# Binding the Edge of a Thioesterase Sheet

How does a small protein grip a strand whose backbone can hydrogen-bond with water instead? It has to replace those bonds while fitting its side chains among greasy and charged neighbors. Our target, a thioesterase family protein from Actinomycetes, poses this problem to a 63-residue minibinder.

Target sequence: MRIIEEARHTFLGHPVTPHAPGGLLDLVPSHIQHLVRRQDIEYRDELWYQAEPFLVDVWVSAVGTTSFRLGSAIRTSADAEPAVTAEAVIVLVDLETGKPWPIPCEIGGQFTGSVIPQ

Starting binder: GILIIIVRFLSRKLPPFFDFDENEEKQVREEVFPDGDRIRTEVRKDKDGNYDPYIYIYRRLNQ

The binder's first strand pairs with target Phe54, Val56 and Val58. Each candidate makes swaps in the baseline, the best binder so far. All structures and binding effects here are computed, and none has been tested experimentally.

## 1. Phe9, Leu14 and Arg29

We put leucine in place of Phe9, alanine in place of Leu14 and histidine in place of Arg29. Only Phe9 has substantial contacts, with target Thr10 and Phe11. Beneficial, detrimental or neutral?

Detrimental, by prediction, with no reliable bound arrangement. Losing the aromatic ring is a plausible cause, though not isolated.

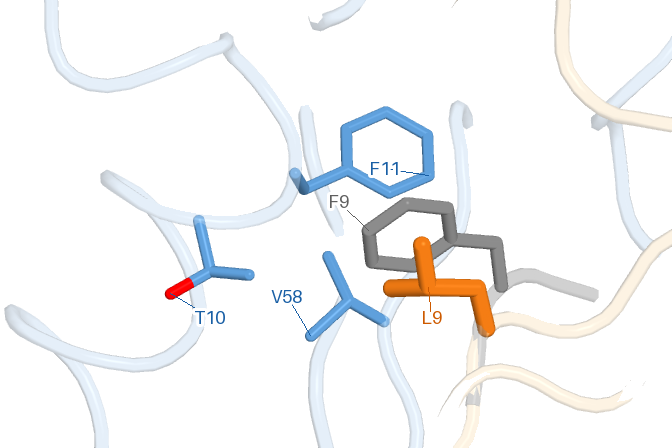
Leucine (orange) replaces Phe9 (gray) near target Thr10, Phe11 and Val58 (blue). These views use one predicted model apiece and draw its polar contacts as dashes; only those that persist from model to model count as bonds in the text.

## 2. Phe17

Try tyrosine in place of Phe17, a loop residue lying against target Gly22 and Gly23. What affinity change should we expect?

A predicted decrease, and the docking becomes uncertain. The added hydroxyl may be costly to bury.

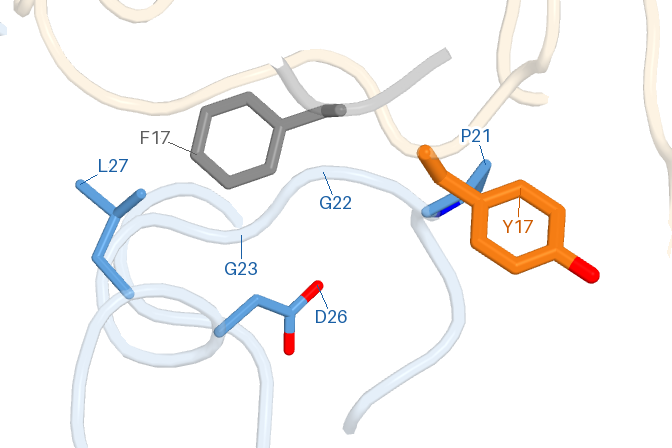
Tyrosine at 17, overlaid on the earlier pose, near target Gly22 and Gly23.

## 3. Ser11

Put alanine in place of Ser11, which ends the first strand, touches target Trp59 and hydrogen-bonds to the target backbone at Val60 and Gly113. Does binding drop?

No, predicted binding climbs, and this becomes the baseline. Ala11 has no lasting contact, but the binder shifts, trading several contacts and bringing its Phe17 against target Leu24. Releasing serine's bonds may allow a better overall fit.

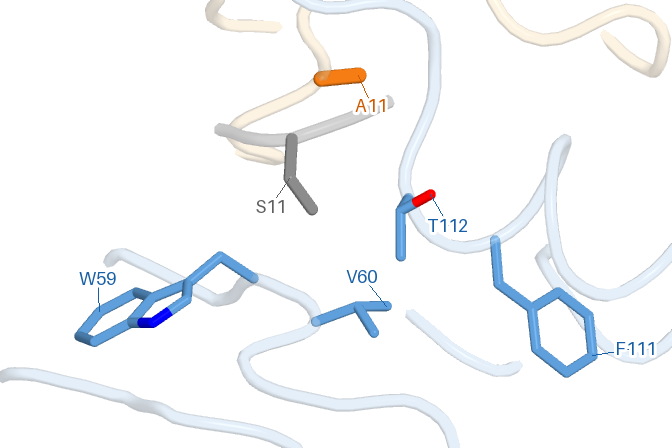
Alanine replacing Ser11, with target Trp59 and Val60.

## 4. Ile4, Arg8, Phe9 and Tyr54

These become tyrosine, histidine, glycine and arginine, respectively. Ile4 touches target Pro53, Phe9 meets target Thr10 and Phe11, and Tyr54 touches target Asp57, Arg8's salt-bridge partner. Is this likely to harm binding?

Yes, likely very harmful, and no convincing complex emerges. Losing both the salt bridge and the ring could explain it.

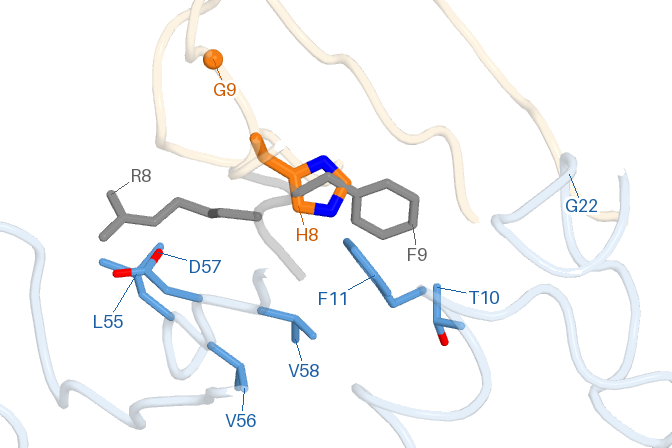
Histidine at 8 and glycine at 9, overlaid near target Asp57 and Phe11.

## 5. Phe17

Consider leucine in place of Phe17, which now touches target Gly22, Gly23, Leu24 and Leu27. Does the binder bind better?

No, worse in the model, with its placement unresolved. Greasiness alone seems insufficient; a flat ring may lie better against glycines.

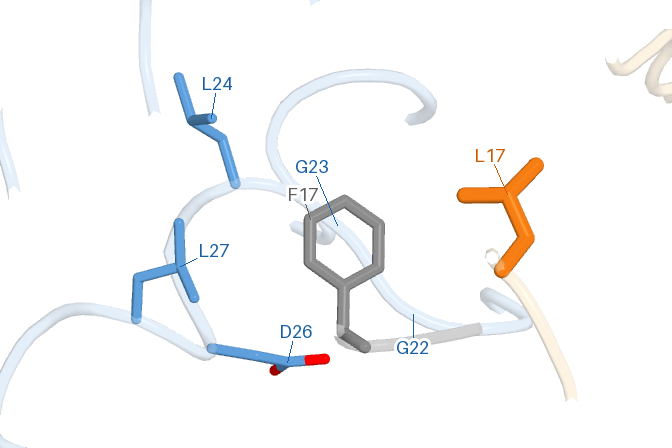
Leucine at 17, overlaid near target Gly23, Leu24 and Leu27.

## 6. Phe17

Tyrosine in place of Phe17 returns, now facing that broader patch. Is it helpful, harmful or neutral here?

Harmful again, the prediction says, and no dependable pose appears. Together with leucine, this suggests a preference for a ring without a polar tip.

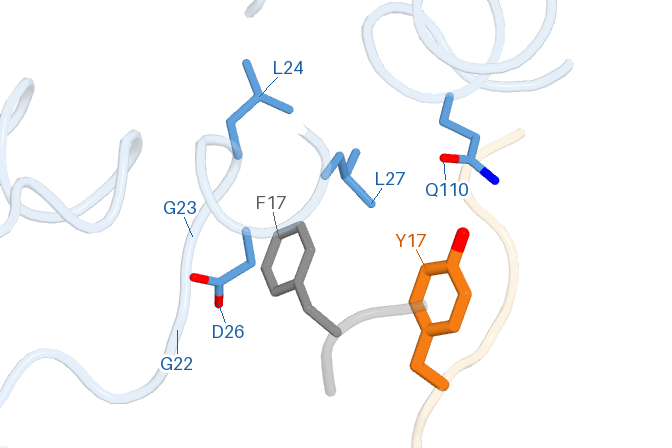
Tyrosine at 17, overlaid near target Leu24, Asp26 and Leu27.

## 7. Ile4, Leu10, Arg12 and Asp52

In order, these become valine, threonine, lysine and asparagine. Ile4 touches target Pro53, Leu10 target Val58 and Trp59, and Arg12 target Ser114 and Val115; Asp52 has no steady partner. How should affinity change?

It is predicted to rise, and we keep all four swaps. Val4 preserves its contacts, the binder's Thr10 pairs backbones with target Val115, and Lys12 meets target Gly113. The new pairing may help, but no single swap can claim the gain.

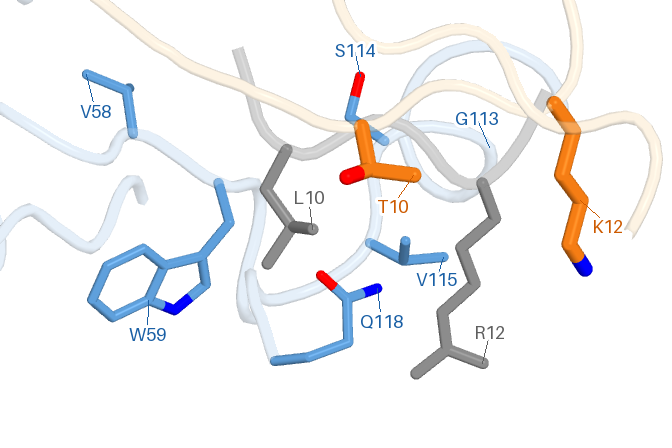
Threonine at 10 and lysine at 12, with target Gly113 and Val115.

## 8. Ile6, Arg8, Thr10 and Phe33

These binder residues become valine, lysine, serine and leucine, respectively. On the target, Ile6 touches Pro53, Arg8 bridges to Asp57, Thr10 meets Val115 and Phe33 meets His19. Does binding drop?

Yes, predicted binding drops steeply, leaving no trustworthy pose. Perhaps lysine cannot reproduce arginine's broad, forked contact, although the other swaps may contribute.

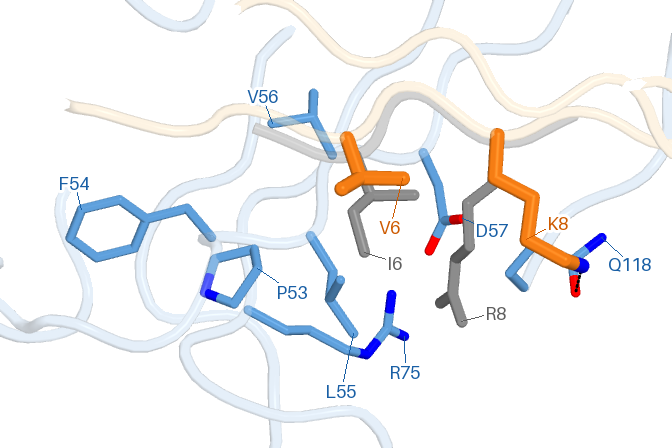
Lysine at 8 and valine at 6, with target Pro53, Leu55 and Asp57.

## 9. Pro15

Put glutamate in place of Pro15, a loop residue resting on target Gly23. Is that likely to hurt?

Yes, the predicted loss is large, and the binder cannot be placed reliably. In this baseline, where proline touches the target, a flexible, charged replacement may unsettle the loop.

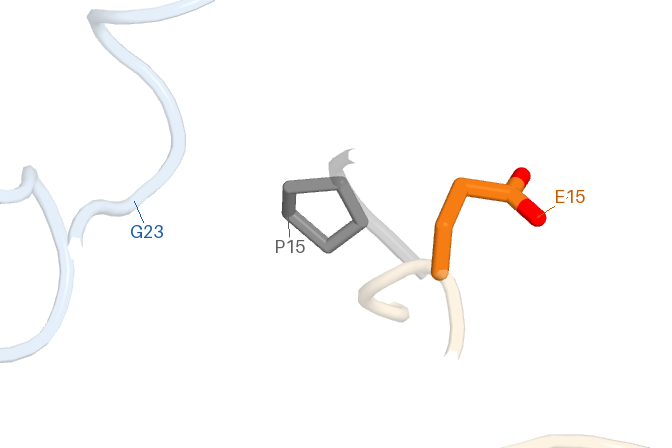
Glutamate at 15, overlaid near target Gly23.

## 10. Ile6

Now try valine in place of Ile6 alone. Isoleucine touches target Pro53 and pairs backbones with target Phe54 and Val56. Is binding better?

No, it is predicted to be about the same, so the baseline stays. Valine keeps those contacts and touches target Leu55, suggesting either branched side chain serves. It is unlikely to explain candidate 8 by itself.

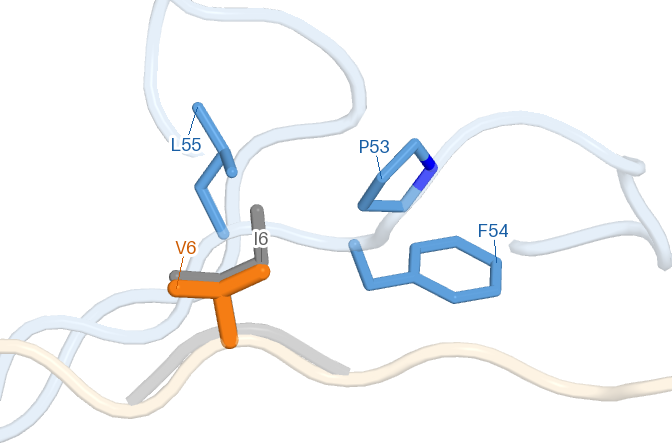
Valine replacing Ile6, with target Pro53, Phe54 and Leu55.

## 11. Pro53

Take alanine in place of the binder's own Pro53, which lies in its fourth strand without a steady target contact. Beneficial, detrimental or neutral?

Beneficial, by prediction, and we carry it forward. Ala53 also stays off the target, while binder Lys13 gains contact with target Gln110. Alanine restores the backbone NH that proline lacks, which may steady the binder's sheet.

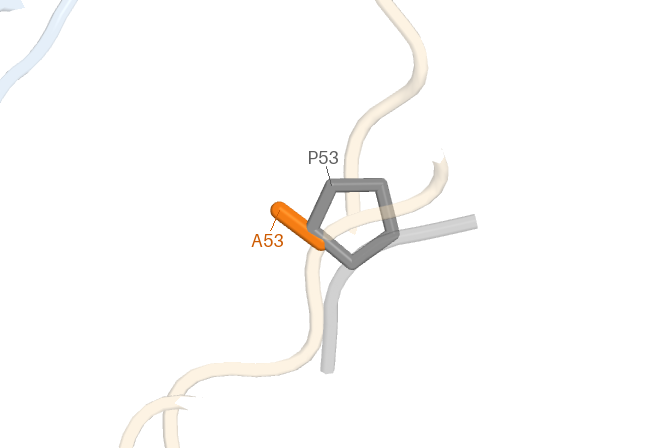
Alanine replacing binder Pro53, with no target residue close enough to draw.

## 12. Ile6, Leu14 and Arg59

These become threonine, alanine and lysine, respectively. Ile6 covers target Pro53 and Leu55, Leu14 has no regular partner, and Arg59 forms a salt bridge with target Glu6. What happens to expected affinity?

It falls sharply, with no well-defined complex. A hydroxyl on a greasy patch or an altered salt bridge could be responsible.

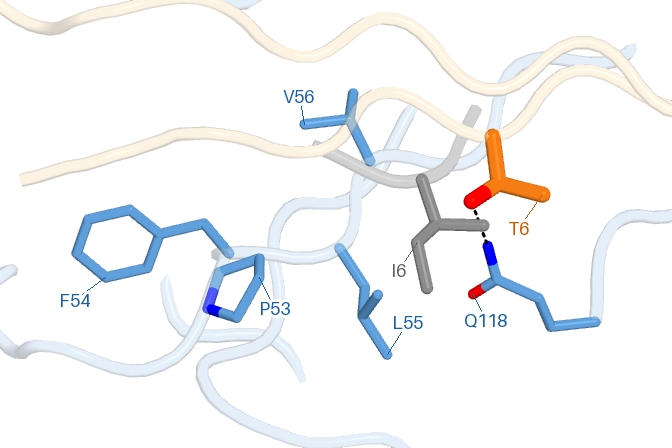
Threonine replacing Ile6, with target Pro53 and Leu55.

## 13. Ile6, Arg8, Ala11 and Glu31

We put lysine in place of both Ile6 and Arg8, leucine in place of Ala11 and serine in place of Glu31. The first two cover target Pro53, Leu55 and Asp57; the others hardly engage. Does binding drop?

Yes, heavily in the model, which finds no secure placement. A charge on the nonpolar patch is one suspect, and lysine at 8 again accompanies a loss.

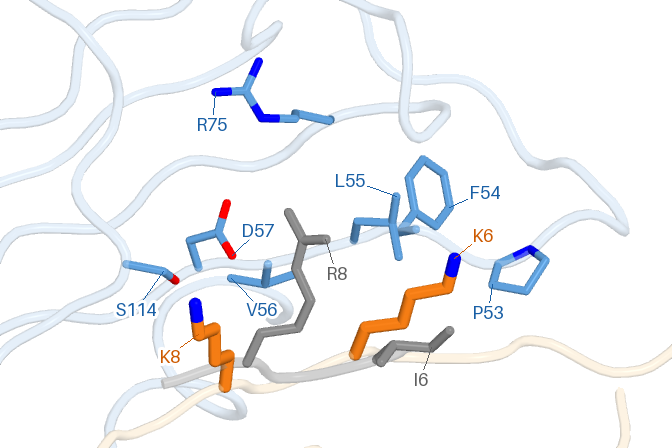
Lysines at 6 and 8, overlaid near target Leu55, Asp57 and Arg75.

## 14. Ile6, Val7 and Ala11

Try tyrosine in place of Ile6 and Ala11, with leucine in place of Val7. Ile6 lies on target Pro53 and Leu55, Val7 on target Ala7 and Thr10, and Ala11 is free. Is harm likely?

Yes, predicted binding weakens. Yet Leu7 adds contact with target Val56, and Tyr11 reaches target Phe11 and Leu24. Meanwhile Tyr6 leaves target Pro53, and binder Arg8 loses its backbone bond to target Val58. The extra bulk may strain the strand pairing.

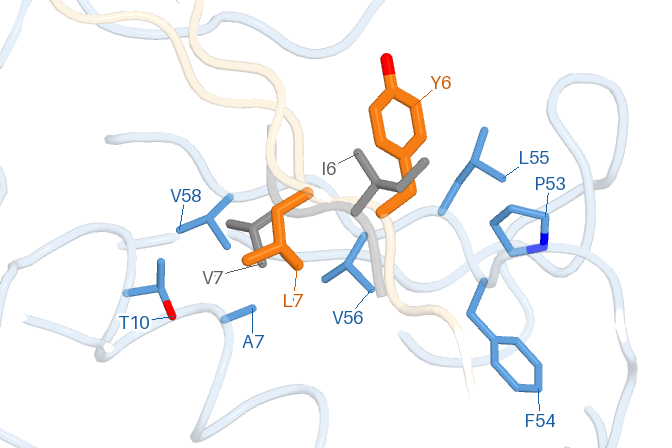
Tyrosine at 6 and leucine at 7, with target Ala7, Leu55 and Val56.

## 15. Thr10, Lys12 and Pro15

These binder residues become glycine, tyrosine and threonine, respectively. In this baseline Thr10 only grazes target Gly113 and Ser114, and the others lack persistent contacts. Does it bind better?

No, far worse by prediction. The binder shifts, with Tyr12 against target Gly113. The contacts do not explain the loss, though gaining glycine and losing proline may loosen the backbone.

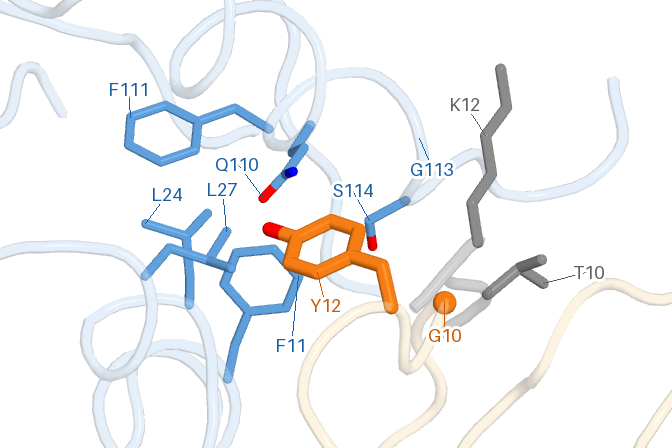
Tyrosine at 12 and glycine at 10, with the old binder overlaid, near target Gly113 and Ser114.

## 16. Ile6, Pro15 and Glu31

In order, these become valine, glutamate and threonine. Ile6 covers target Pro53 and Leu55, Pro15 has no steady partner, and Glu31 brushes target His19. Helpful, harmful or neutral?

Helpful, the model predicts, and this becomes the baseline. Val6 retains the contacts, while Glu15 and Thr31 make no lasting ones. Binder Lys12 gains a backbone bond to target Ser114, Pro16 meets target Gly23, and Phe17 trades target Pro21 and Gly22 for target Phe11. Unlike in candidate 9, Pro15 has already left the interface, which may be why glutamate is tolerated.

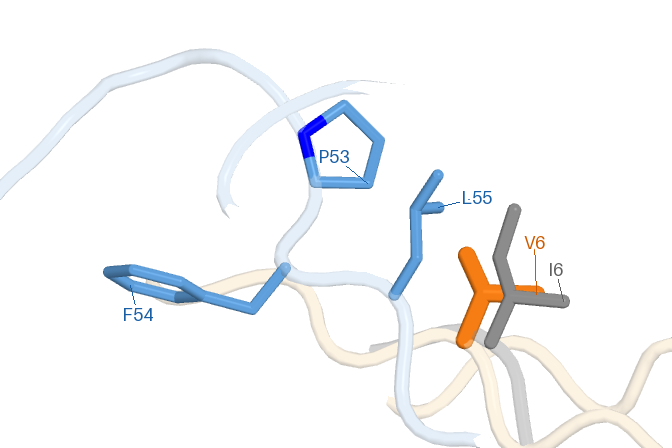
Valine replacing Ile6, beside target Pro53 and Leu55.

## 17. Tyr54

Put phenylalanine in place of Tyr54, a fourth-strand residue now without a steady target contact. Which way should affinity move?

Down, by prediction. The new ring is equally unengaged, and binder Phe17 loses contact with target Val115. Local contacts offer no explanation, so the effect may be indirect.

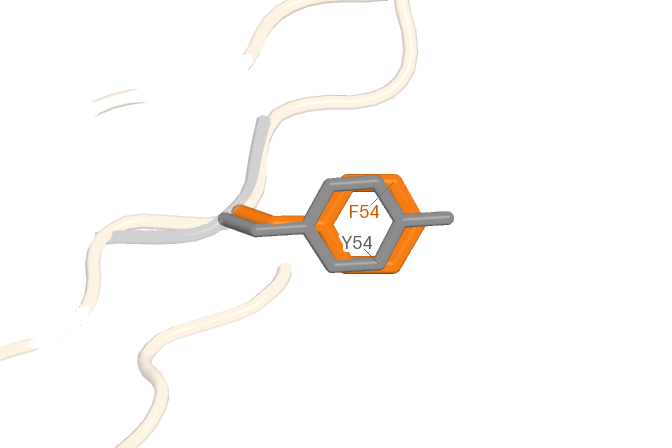
Phenylalanine replacing Tyr54, with no target residue near enough to show.

## 18. Arg8, Phe9, Ala11 and Leu61

These become glutamate, histidine, asparagine and aspartate, respectively. Arg8 bridges to target Asp57, Phe9 touches target Phe11, Ala11 skims target Ser114 and Val115, and Leu61 meets target Tyr49. Does binding drop?

Yes, the predicted drop is large, and no credible pose remains. Glutamate would presumably repel target Asp57, while two greasy contacts turn polar.

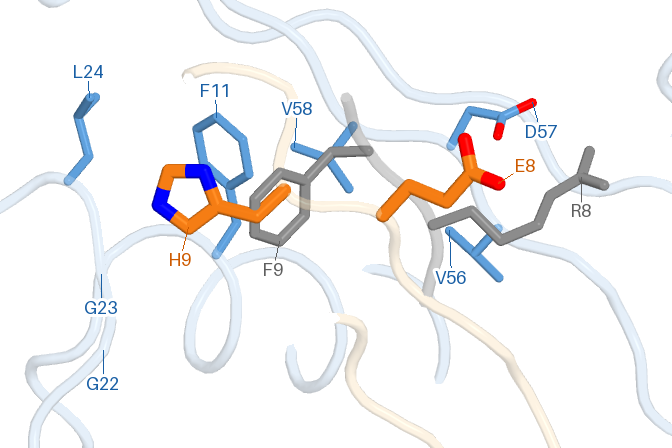
Glutamate at 8 and histidine at 9, with target Asp57 and Phe11.

## 19. Gly1

Consider alanine in place of Gly1, which just brushes target Tyr49. Is this likely to be harmful?

No, likely neutral, and the baseline stays. Ala1 rests on target Tyr49 and binder Phe18 gains target Pro21, but these contacts apparently add little.

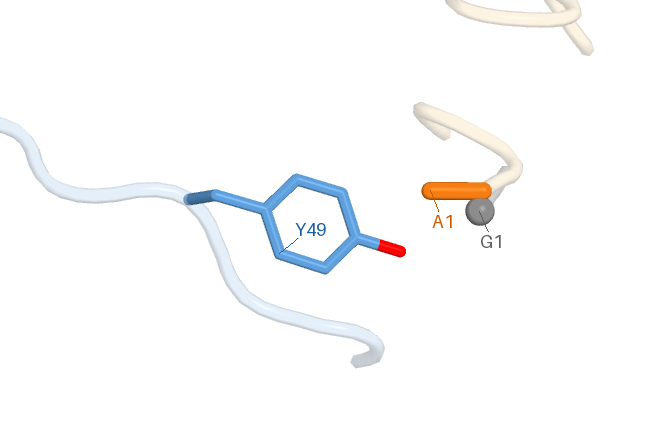
Alanine replacing Gly1, beside target Tyr49.

## What this target wants

The best design is candidate 16, which inherits the swaps of candidates 3, 7 and 11 and is predicted to bind far better than the start.

Final binder: GILVIVVRFTAKKLEPFFDFDENEEKQVRETVFPDGDRIRTEVRKDKDGNYNAYIYIYRRLNQ

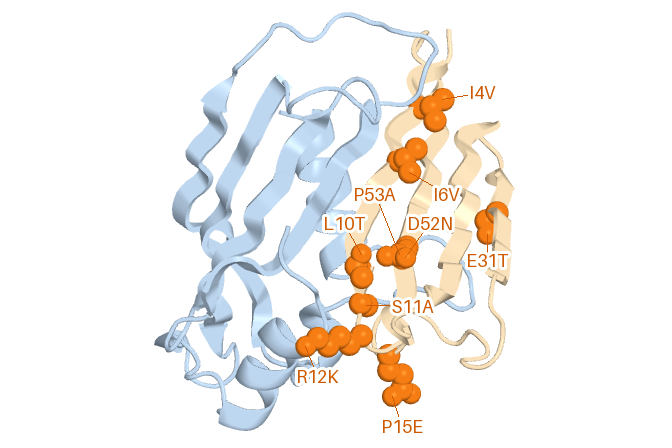
The final complex, with the target pale blue, the binder pale orange and changed side chains as orange spheres.

The predictions favor a strand whose positions 4, 6 and 8 pair with the backbone of target Phe54, Val56 and Val58. Compact, branched, nonpolar side chains suit it: valine or isoleucine at 4 and 6, over target Pro53 and Leu55, and valine at 7. In the loop, phenylalanine at 17 beats both leucine and tyrosine.

The favored design also keeps Arg8 against target Asp57, Phe9 against target Phe11 and Arg59 against target Glu6, while its Thr10 and Lys12 bond to the backbone of target Ile116 and Ser114. Evidence for these positions comes only from combined swaps. Alanine at binder positions 11 and 53 helps in isolation, apparently indirectly.

The predictions argue against polar residues at 6, added bulk along the pairing strand, glycine at 9 or 10, and removing the hydroxyl of binder Tyr54. Position 15 depends on its surroundings, so judge it afresh whenever the baseline changes.